Client: The site on this Brachyspira acetyltransferase mixes aromatic and aliphatic side chains with charged ones, across helices and loops. How does a binder cover the greasy parts without stranding polar groups away from water?

The target is: MTIYETKNRDDELIDKLYIIWEKSVRATHLFLKEDDIINISKYVKKYLIEIKHLIIAEMENNIVGFMGIENKKLEMLFLDPEVIGNGIGRKLIQYAAYNYNIEEVSVNEQNTNAYNFYKHIGFEDYKRDEYDELGNNFPIIYMKLKNL

The starting design, a helical minibinder of 94 residues, is: NSARDMMIIFQAMMRLLERLARLRTREGFRRLYREVQDKIGRLKRFIMSGEGDEEVVDARAEMVEALQIFLRILKRQYRERFGDDDVSDEDDDQ

Folding the sequences together gives this model.
């Protein structure tokens, strides 16, 4: 398995990463239809083009996941659902911690699966906002990664 | 700035989809519908006020569009789950 920061974001790469995002989001949001995915796609692709650090995980020349980092914060992490449970997310985070000194992730308090994943990796809660960025009572937990 | 705005919108959309995925009751759907509709209303009033600079107004308009996409998903999911009544209508079961 190979993990690296991409330096070139051509259309072919963006399309491959978009497919990973789509597979992941459909696996966890069964109510989504094709038109919904299309309507959301512009926000996804624009973000993939412009995020500061884009980290790729490959297995046997196939992309199986990616991570976005900006300002020492893990901004996104998406894995092909077929490889979940194989430790790829942990390896991506370890790579990012070593190479980019990531310090922080945020997660909705009610997203217990993501919260437990980050806890297991070594993140710890340090701040809680009762309201999200839209002002709704949907609390956000901010977590810091311990050194090593 | 445009990338920062898209990051904020993308994250908001993903968080709203996560909330929708966990909803189980008519009341939960109706509450989320009202919250998002109220946010759209506030954003539209800000846009029409003329008080923000062009970049801020454009970012708010993009957020309105994203929230409208989310509401269409919510309305469809509500109908599929609870039948023909409108998510905005509290008295259809009376």
């Amino acid at each position: 398995m190979t993990i690296y920061e991409t330096k070139n974001r051509d259309d072919e790469l963006i399309d491959k990463l978009y497919i990973i995002w789509e597979k992941s989001v459909r696996a966890t949001h069964l109510f989504l239809k094709e038109d919904d995915i299309i309507n959301i796609s512009k926000y996804v692709k624009k973000y993939l083009i412009e995020i500061k650090h884009l980290i790729i995980a490959e297995m046997e020349n196939n992309i199986v996941g990616f991570m976005g980092i900006e300002n020492k914060k893990l901004e996104m992490l998406f894995l092909d659902p077929e490889v979940i449970g194989n430790g790829i997310g942990r390896k991506l985070i370890q790579y990012a911690a070593y190479n980019y000194n990531i310090e922080e992730v945020s997660v909705n308090e009610q997203n217990t699966n993501a919260y437990n994943f980050y806890k297991h990796i070594g993140f710890e809660d340090y701040k809680r906002d009762e309201y999200d960025e839209l002002g709704n009572n949907f609390p956000i937990i901010y977590m810091k990664l311990k050194n090593l | 700035n445009s990338a920062r705005d898209m990051m904020i919108i993308f994250q908001a959309m993903m968080r709203l989809l996560e909330r929708l995925a966990r909803l189980r009751t008519r009341e939960g759907f109706r509450r989320l519908y009202r919250e998002v509709q109220d946010k759209i209303g506030r954003l539209k009033r800000f846009i029409m006020s003329g008080e923000g600079d062009e970049e801020v107004v454009d970012a708010r308009a993009e957020m309105v569009e994203a929230l409208q996409i989310f509401l269409r998903i919510l309305k469809r999911q509500y109908r599929e789950r609870f039948g023909d009544d409108d998510v905005s209508d509290e008295d259809d079961d009376q």

Consultant: We can compare each mutant of the binder with the working design, the best one up to that point. All structures and outcomes here are computer predictions, not measurements.

Client: What happens with E18P and E80A?

Consultant: The mutant ranks lower. In the binder's first helix, E18 hydrogen-bonds to target N111, whereas proline just rests against target H29 and may strain the helix. E80 only grazes target K33, so proline is the likelier cause.

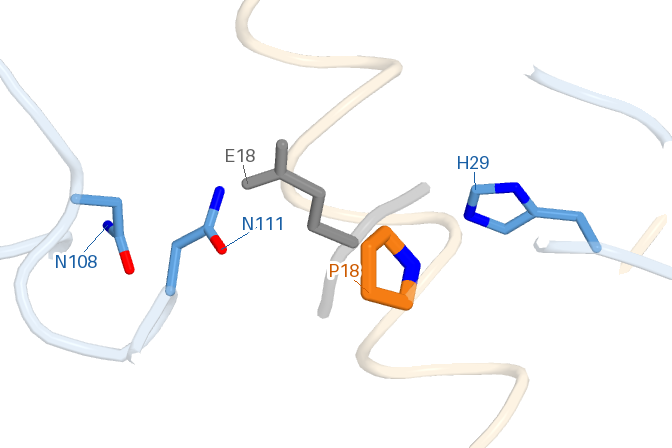
E18P near target H29, N108 and N111, with the old side chain gray, the new one orange and target residues blue. The close-ups each come from a single predicted structure, whose polar contacts are dashed; the text follows the consensus of the predictions, so the two can differ.

Client: What about M7K, F10Y and A21K, all in the first helix?

Consultant: Together they are expected to enhance affinity, and all enter the working design. K7 keeps contact with target Y47 and adds a salt bridge to target E75. Y10 hydrogen-bonds to target W21, and K21 reaches the backbone of target T28. This mutant alone cannot apportion the credit.

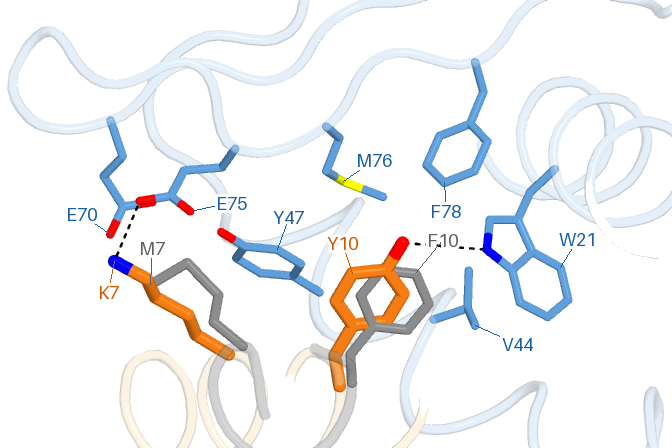
F10Y and M7K among target residues including W21, Y47 and E75.

Client: And Y10F alone?

Consultant: The modelled interaction gets stronger, so phenylalanine is kept. It gives up the hydrogen bond to target W21 but packs against that ring and target F78. This hydrophobic pocket probably repays a buried hydroxyl poorly, which suggests the previous gain comes from one or both lysines.

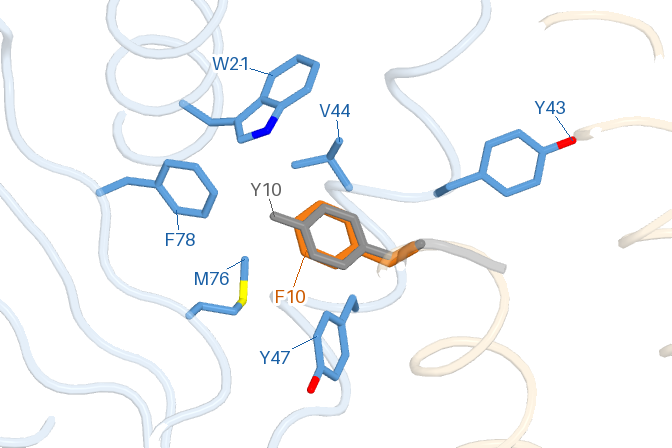
Y10F amid target W21, V44, Y47, M76 and F78.

Client: How do S2K and K21Y fare?

Consultant: They are computed to be unfavorable. K2, just before the first helix, lies against target E50. Y21 still touches target H29 and F31 but lacks lysine's hydrogen bond to the target's T28 backbone, a plausible cost.

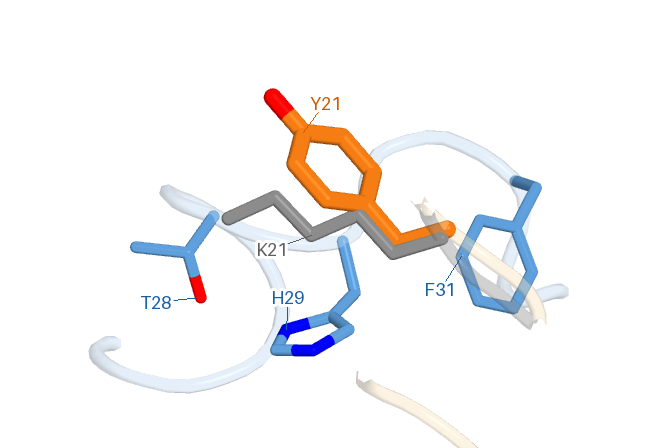
K21Y beside target T28, H29 and F31.

Client: Suppose E18P is paired with R19Y.

Consultant: That ranks far lower. Proline removes the hydrogen bond that E18 now makes to target H29, and it has no amide hydrogen to support the helix. Y19 meets target F138 much as arginine does, so its share is unclear.

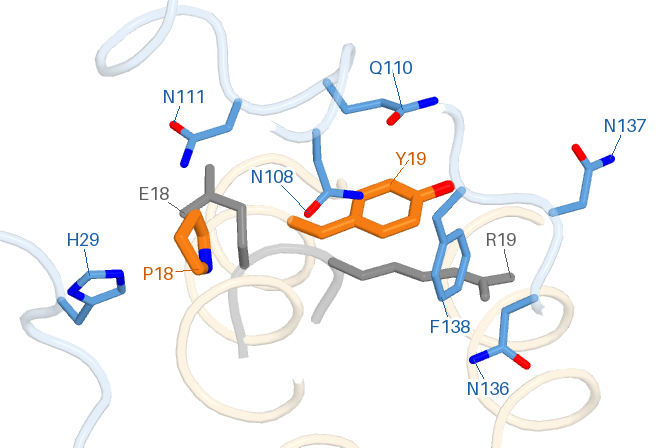
E18P and R19Y with target residues including H29, N111 and F138.

Client: What do R15K and E65N do?

Consultant: They are expected to reduce affinity. R15 hydrogen-bonds to target N108 and pairs with target E133, which the shorter lysine hardly reaches. In the third helix, N65 loses the salt bridge to target K42. Either loss could matter.

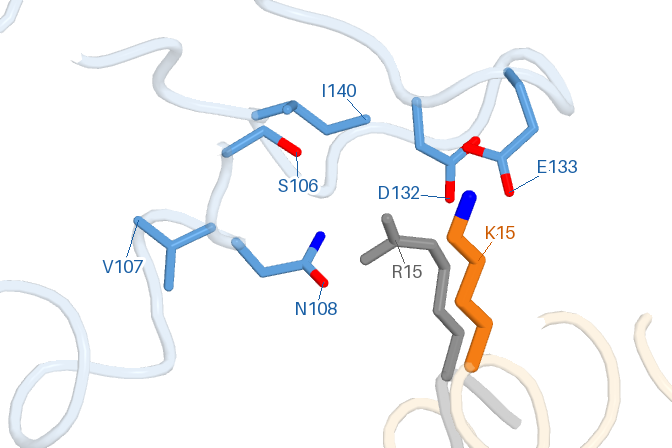
R15K near target N108, E133 and I140.

Client: And R4I with L17V?

Consultant: The modelled interaction gets weaker. R4 forms a salt bridge with target E70, while isoleucine finds no lasting partner. V17 still touches target F31 and L32, but valine is shorter and less suited to a helix, which may contribute.

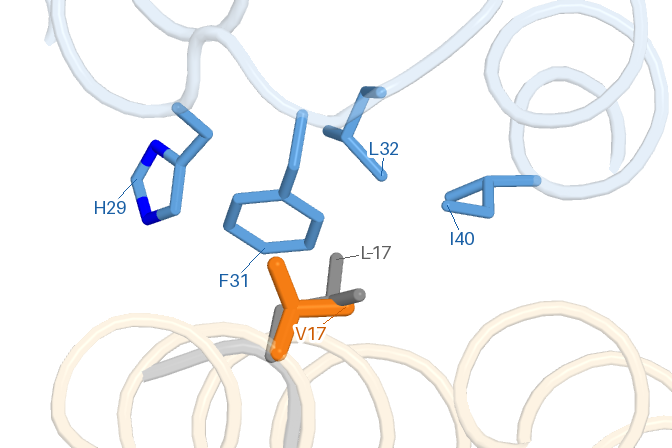
L17V beside target H29, F31, L32 and I40.

Client: How about E35S and E65Y?

Consultant: The ranking is about the same, so neither is adopted. S35, in the second helix, gains a hydrogen bond to target N136, and binder E62 gains one to target Y43. These may offset the lost salt bridge between binder E65 and target K42.

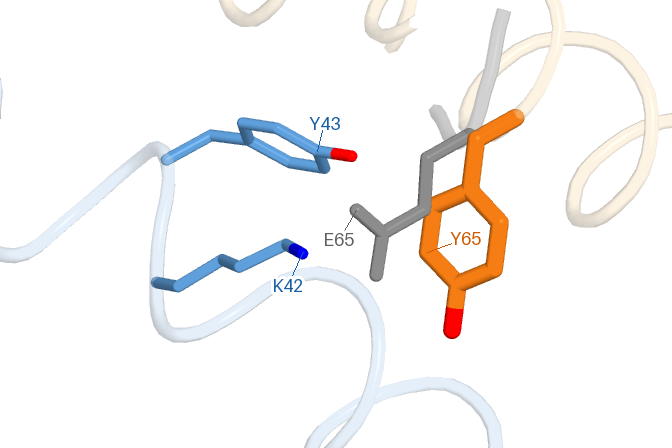
E65Y next to target K42 and Y43.

Client: What comes of Q11F, L17Q and E65L?

Consultant: They are computed to be strongly unfavorable. Q17 only skims target F31 and L32, where leucine packs, and an amide probably suits that greasy patch poorly. However, F11 also loses a hydrogen bond to target E75, and L65 the salt bridge to target K42, so the blame may be shared.

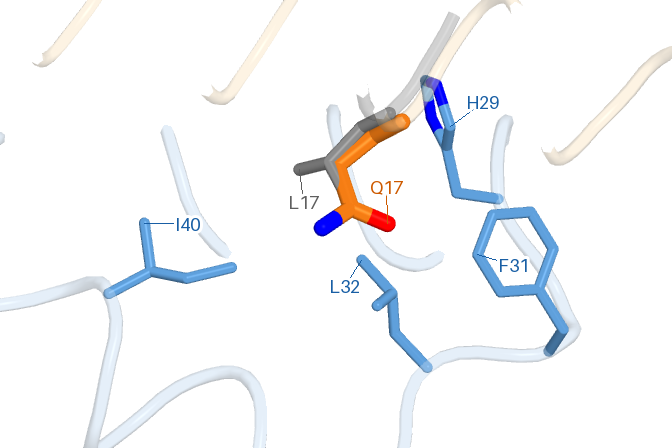
L17Q facing target H29, F31, L32 and I40.

Client: What does the charge reversal E62R do?

Consultant: Predicted affinity is essentially unchanged, and E62 stays. Arginine loses the salt bridge to target K42 and only brushes target Y43. That bridge seems dispensable, perhaps because binder E65 pairs with the same lysine.

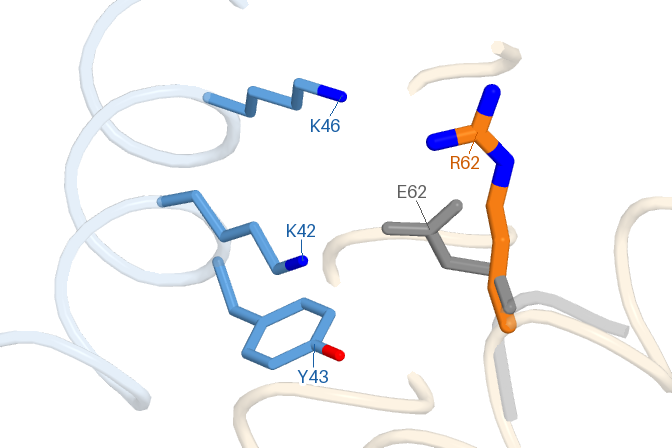
E62R near target K42, Y43 and K46.

Client: And R4M with R76K?

Consultant: This mutant ranks about level and is not carried forward. M4 drops the salt bridge to target E70. K76, in the third helix, loses a hydrogen bond to the target's F31 backbone but pairs with target D35 and D36, so a positive charge may be enough there.

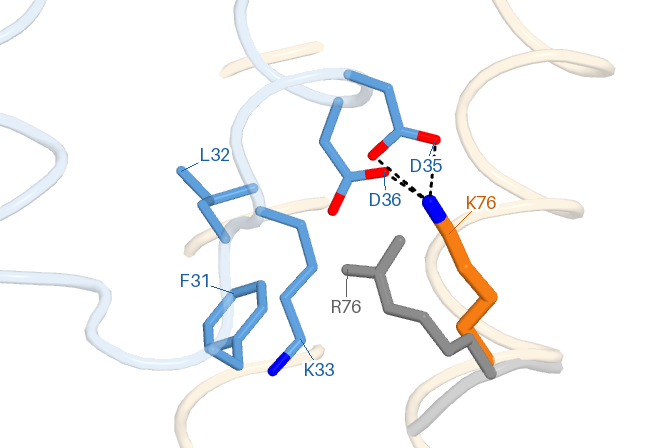
R76K beside target F31, K33, D35 and D36.

Client: What about I73H?

Consultant: It is expected to reduce affinity sharply. From the third helix, I73 nestles against target F31, L32 and D36. The mutant cannot be placed reliably, so its contacts are unknown, but a flat, polar ring presumably replaces that aliphatic packing badly.

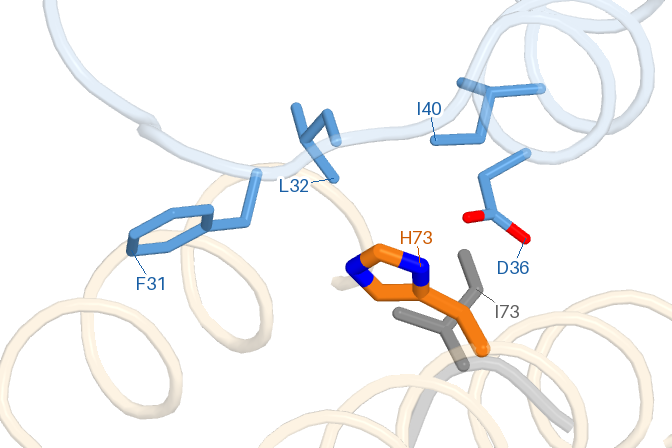
I73H with target F31, L32, D36 and I40.

Client: How do K7H, F10M and R22L compare?

Consultant: The modelled interaction holds about steady, and the working design stands. H7 trades the salt bridge to target E75 for contact with target I51. M10 occupies much of phenylalanine's pocket, and L22 touches target Q110 and N111 without arginine's hydrogen bond. New packing may balance the polar losses.

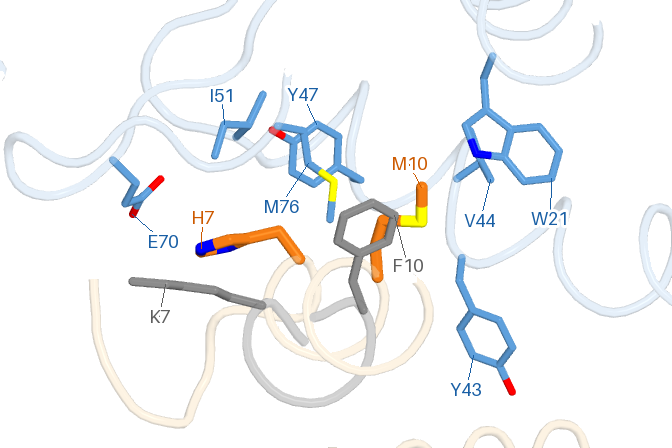
F10M and K7H among target residues including W21, Y47, I51 and M76.

Client: And L20Y with K39H?

Consultant: The pair ranks lower. Y20 still meets target F31, and H39, in the second helix, still meets target L134, so their own contacts do not explain it. Elsewhere, binder E18 loses its hydrogen bond to target H29, which may play a part.

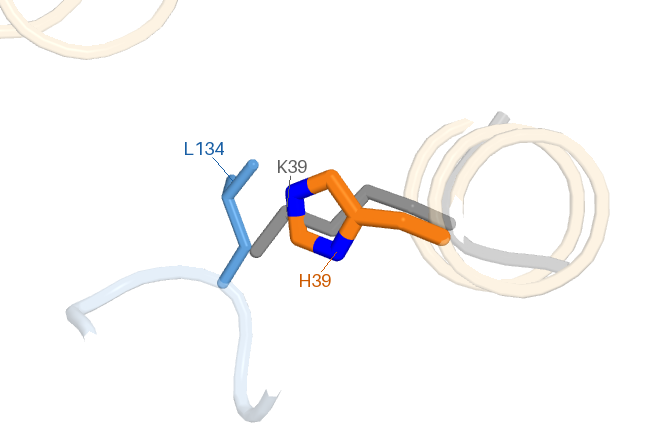
K39H beside target L134.

Client: What does R76W do?

Consultant: It is computed to be unfavorable. Tryptophan keeps contact with target K33 but loses both the salt bridge to target D36 and the hydrogen bond to the target's F31 backbone. Since the lysine mutant holds level without that hydrogen bond, charge looks like the more important feature.

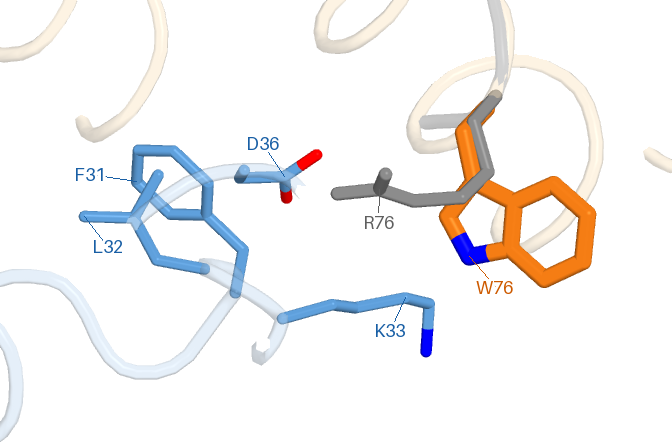
R76W near target F31, L32, K33 and D36.

Client: What happens with K7M and R15S?

Consultant: This mutant ranks higher and becomes the working design. The binder shifts on the target, and M7 lies against target V44, Y47 and M76, with a backbone hydrogen bond to target Y43. S15 gives up the salt bridge to target E133 and sits against target N108 and Q110. A smaller residue may allow the new fit, but neither mutation is isolated.

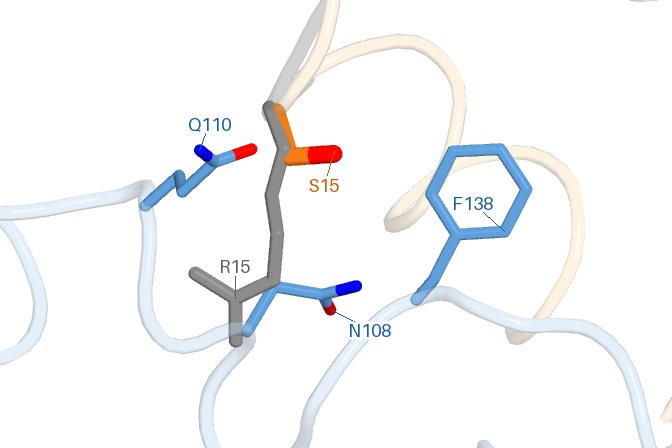
R15S near target N108, Q110 and F138, with the old binder laid onto the new pose.

Client: And M7E with E18D?

Consultant: They are expected to reduce affinity. E7 puts a carboxylate against target Y47 and M76 and close to target E75, where repulsion is likely. D18 keeps the hydrogen bond to target H29 but no longer touches target N111, which could add to the cost.

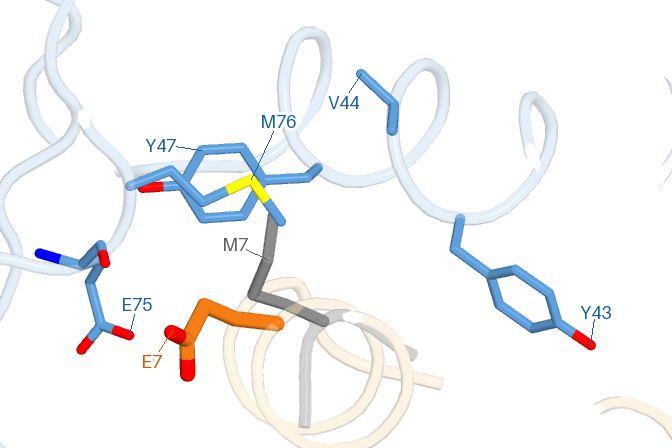
M7E among target Y43, V44, Y47, E75 and M76.

Client: How about D5F and L20M?

Consultant: The modelled interaction gets much weaker. F5 still touches target L134, and M20 target F31. Binder N1 and A3 lose their contacts with target K46, hinting that the helix tip is displaced, but the contacts do not account for so large a drop.

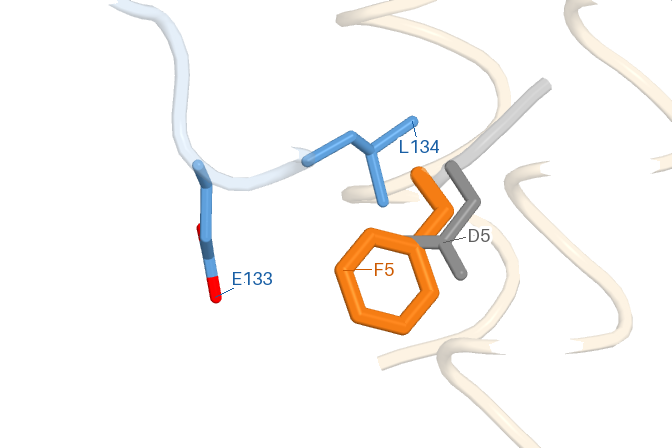
D5F beside target E133 and L134.

Client: Which design is best overall?

Consultant: The one produced by K7M and R15S: NSARDMMIIFQAMMSLLERLKRLRTREGFRRLYREVQDKIGRLKRFIMSGEGDEEVVDARAEMVEALQIFLRILKRQYRERFGDDDVSDEDDDQ

It ranks far higher than the start, and its interface is predicted with confidence. Binder positions 7 and 10 are back to their original residues, leaving R15S and A21K as the only net changes.

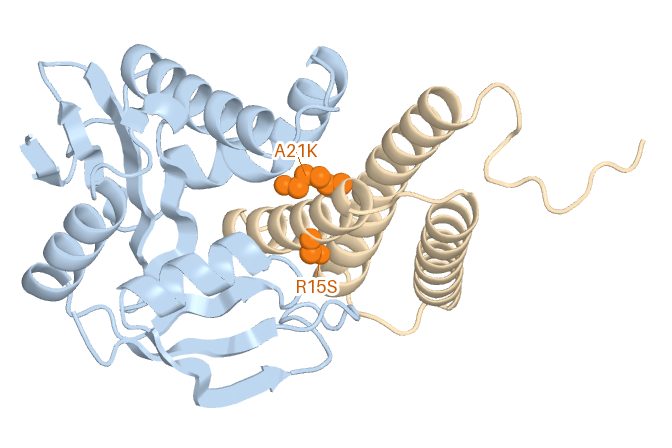
The final complex, with the target pale blue, the binder pale orange and the changed side chains, S15 and K21, as orange spheres.

Client: So what does this target want from a binder?

Consultant: The predictions favor hydrophobic packing in two areas. Binder M7 and F10 cover the pocket formed by target W21, V44, Y47, M76 and F78, with phenylalanine preferred to tyrosine and methionine apparently tolerated at position 10. Binder L17, L20 and I73 gather around target F31, and I73 has the clearest evidence behind it.

Around these, they favor polar side chains with specific partners: binder E18 for target H29, binder K21 for the target's T28 backbone, and a positive residue at binder position 76 for target D36. A small serine suits binder position 15, at least alongside M7, while either salt bridge to target K42 seems individually expendable.

They disfavor histidine at binder position 73 and tryptophan at 76. With less certainty, because these come with other mutations, they also argue against proline at 18, glutamine at 17, tyrosine at 21, the pairing of F5 with M20, and an acid at 7 beside target E75.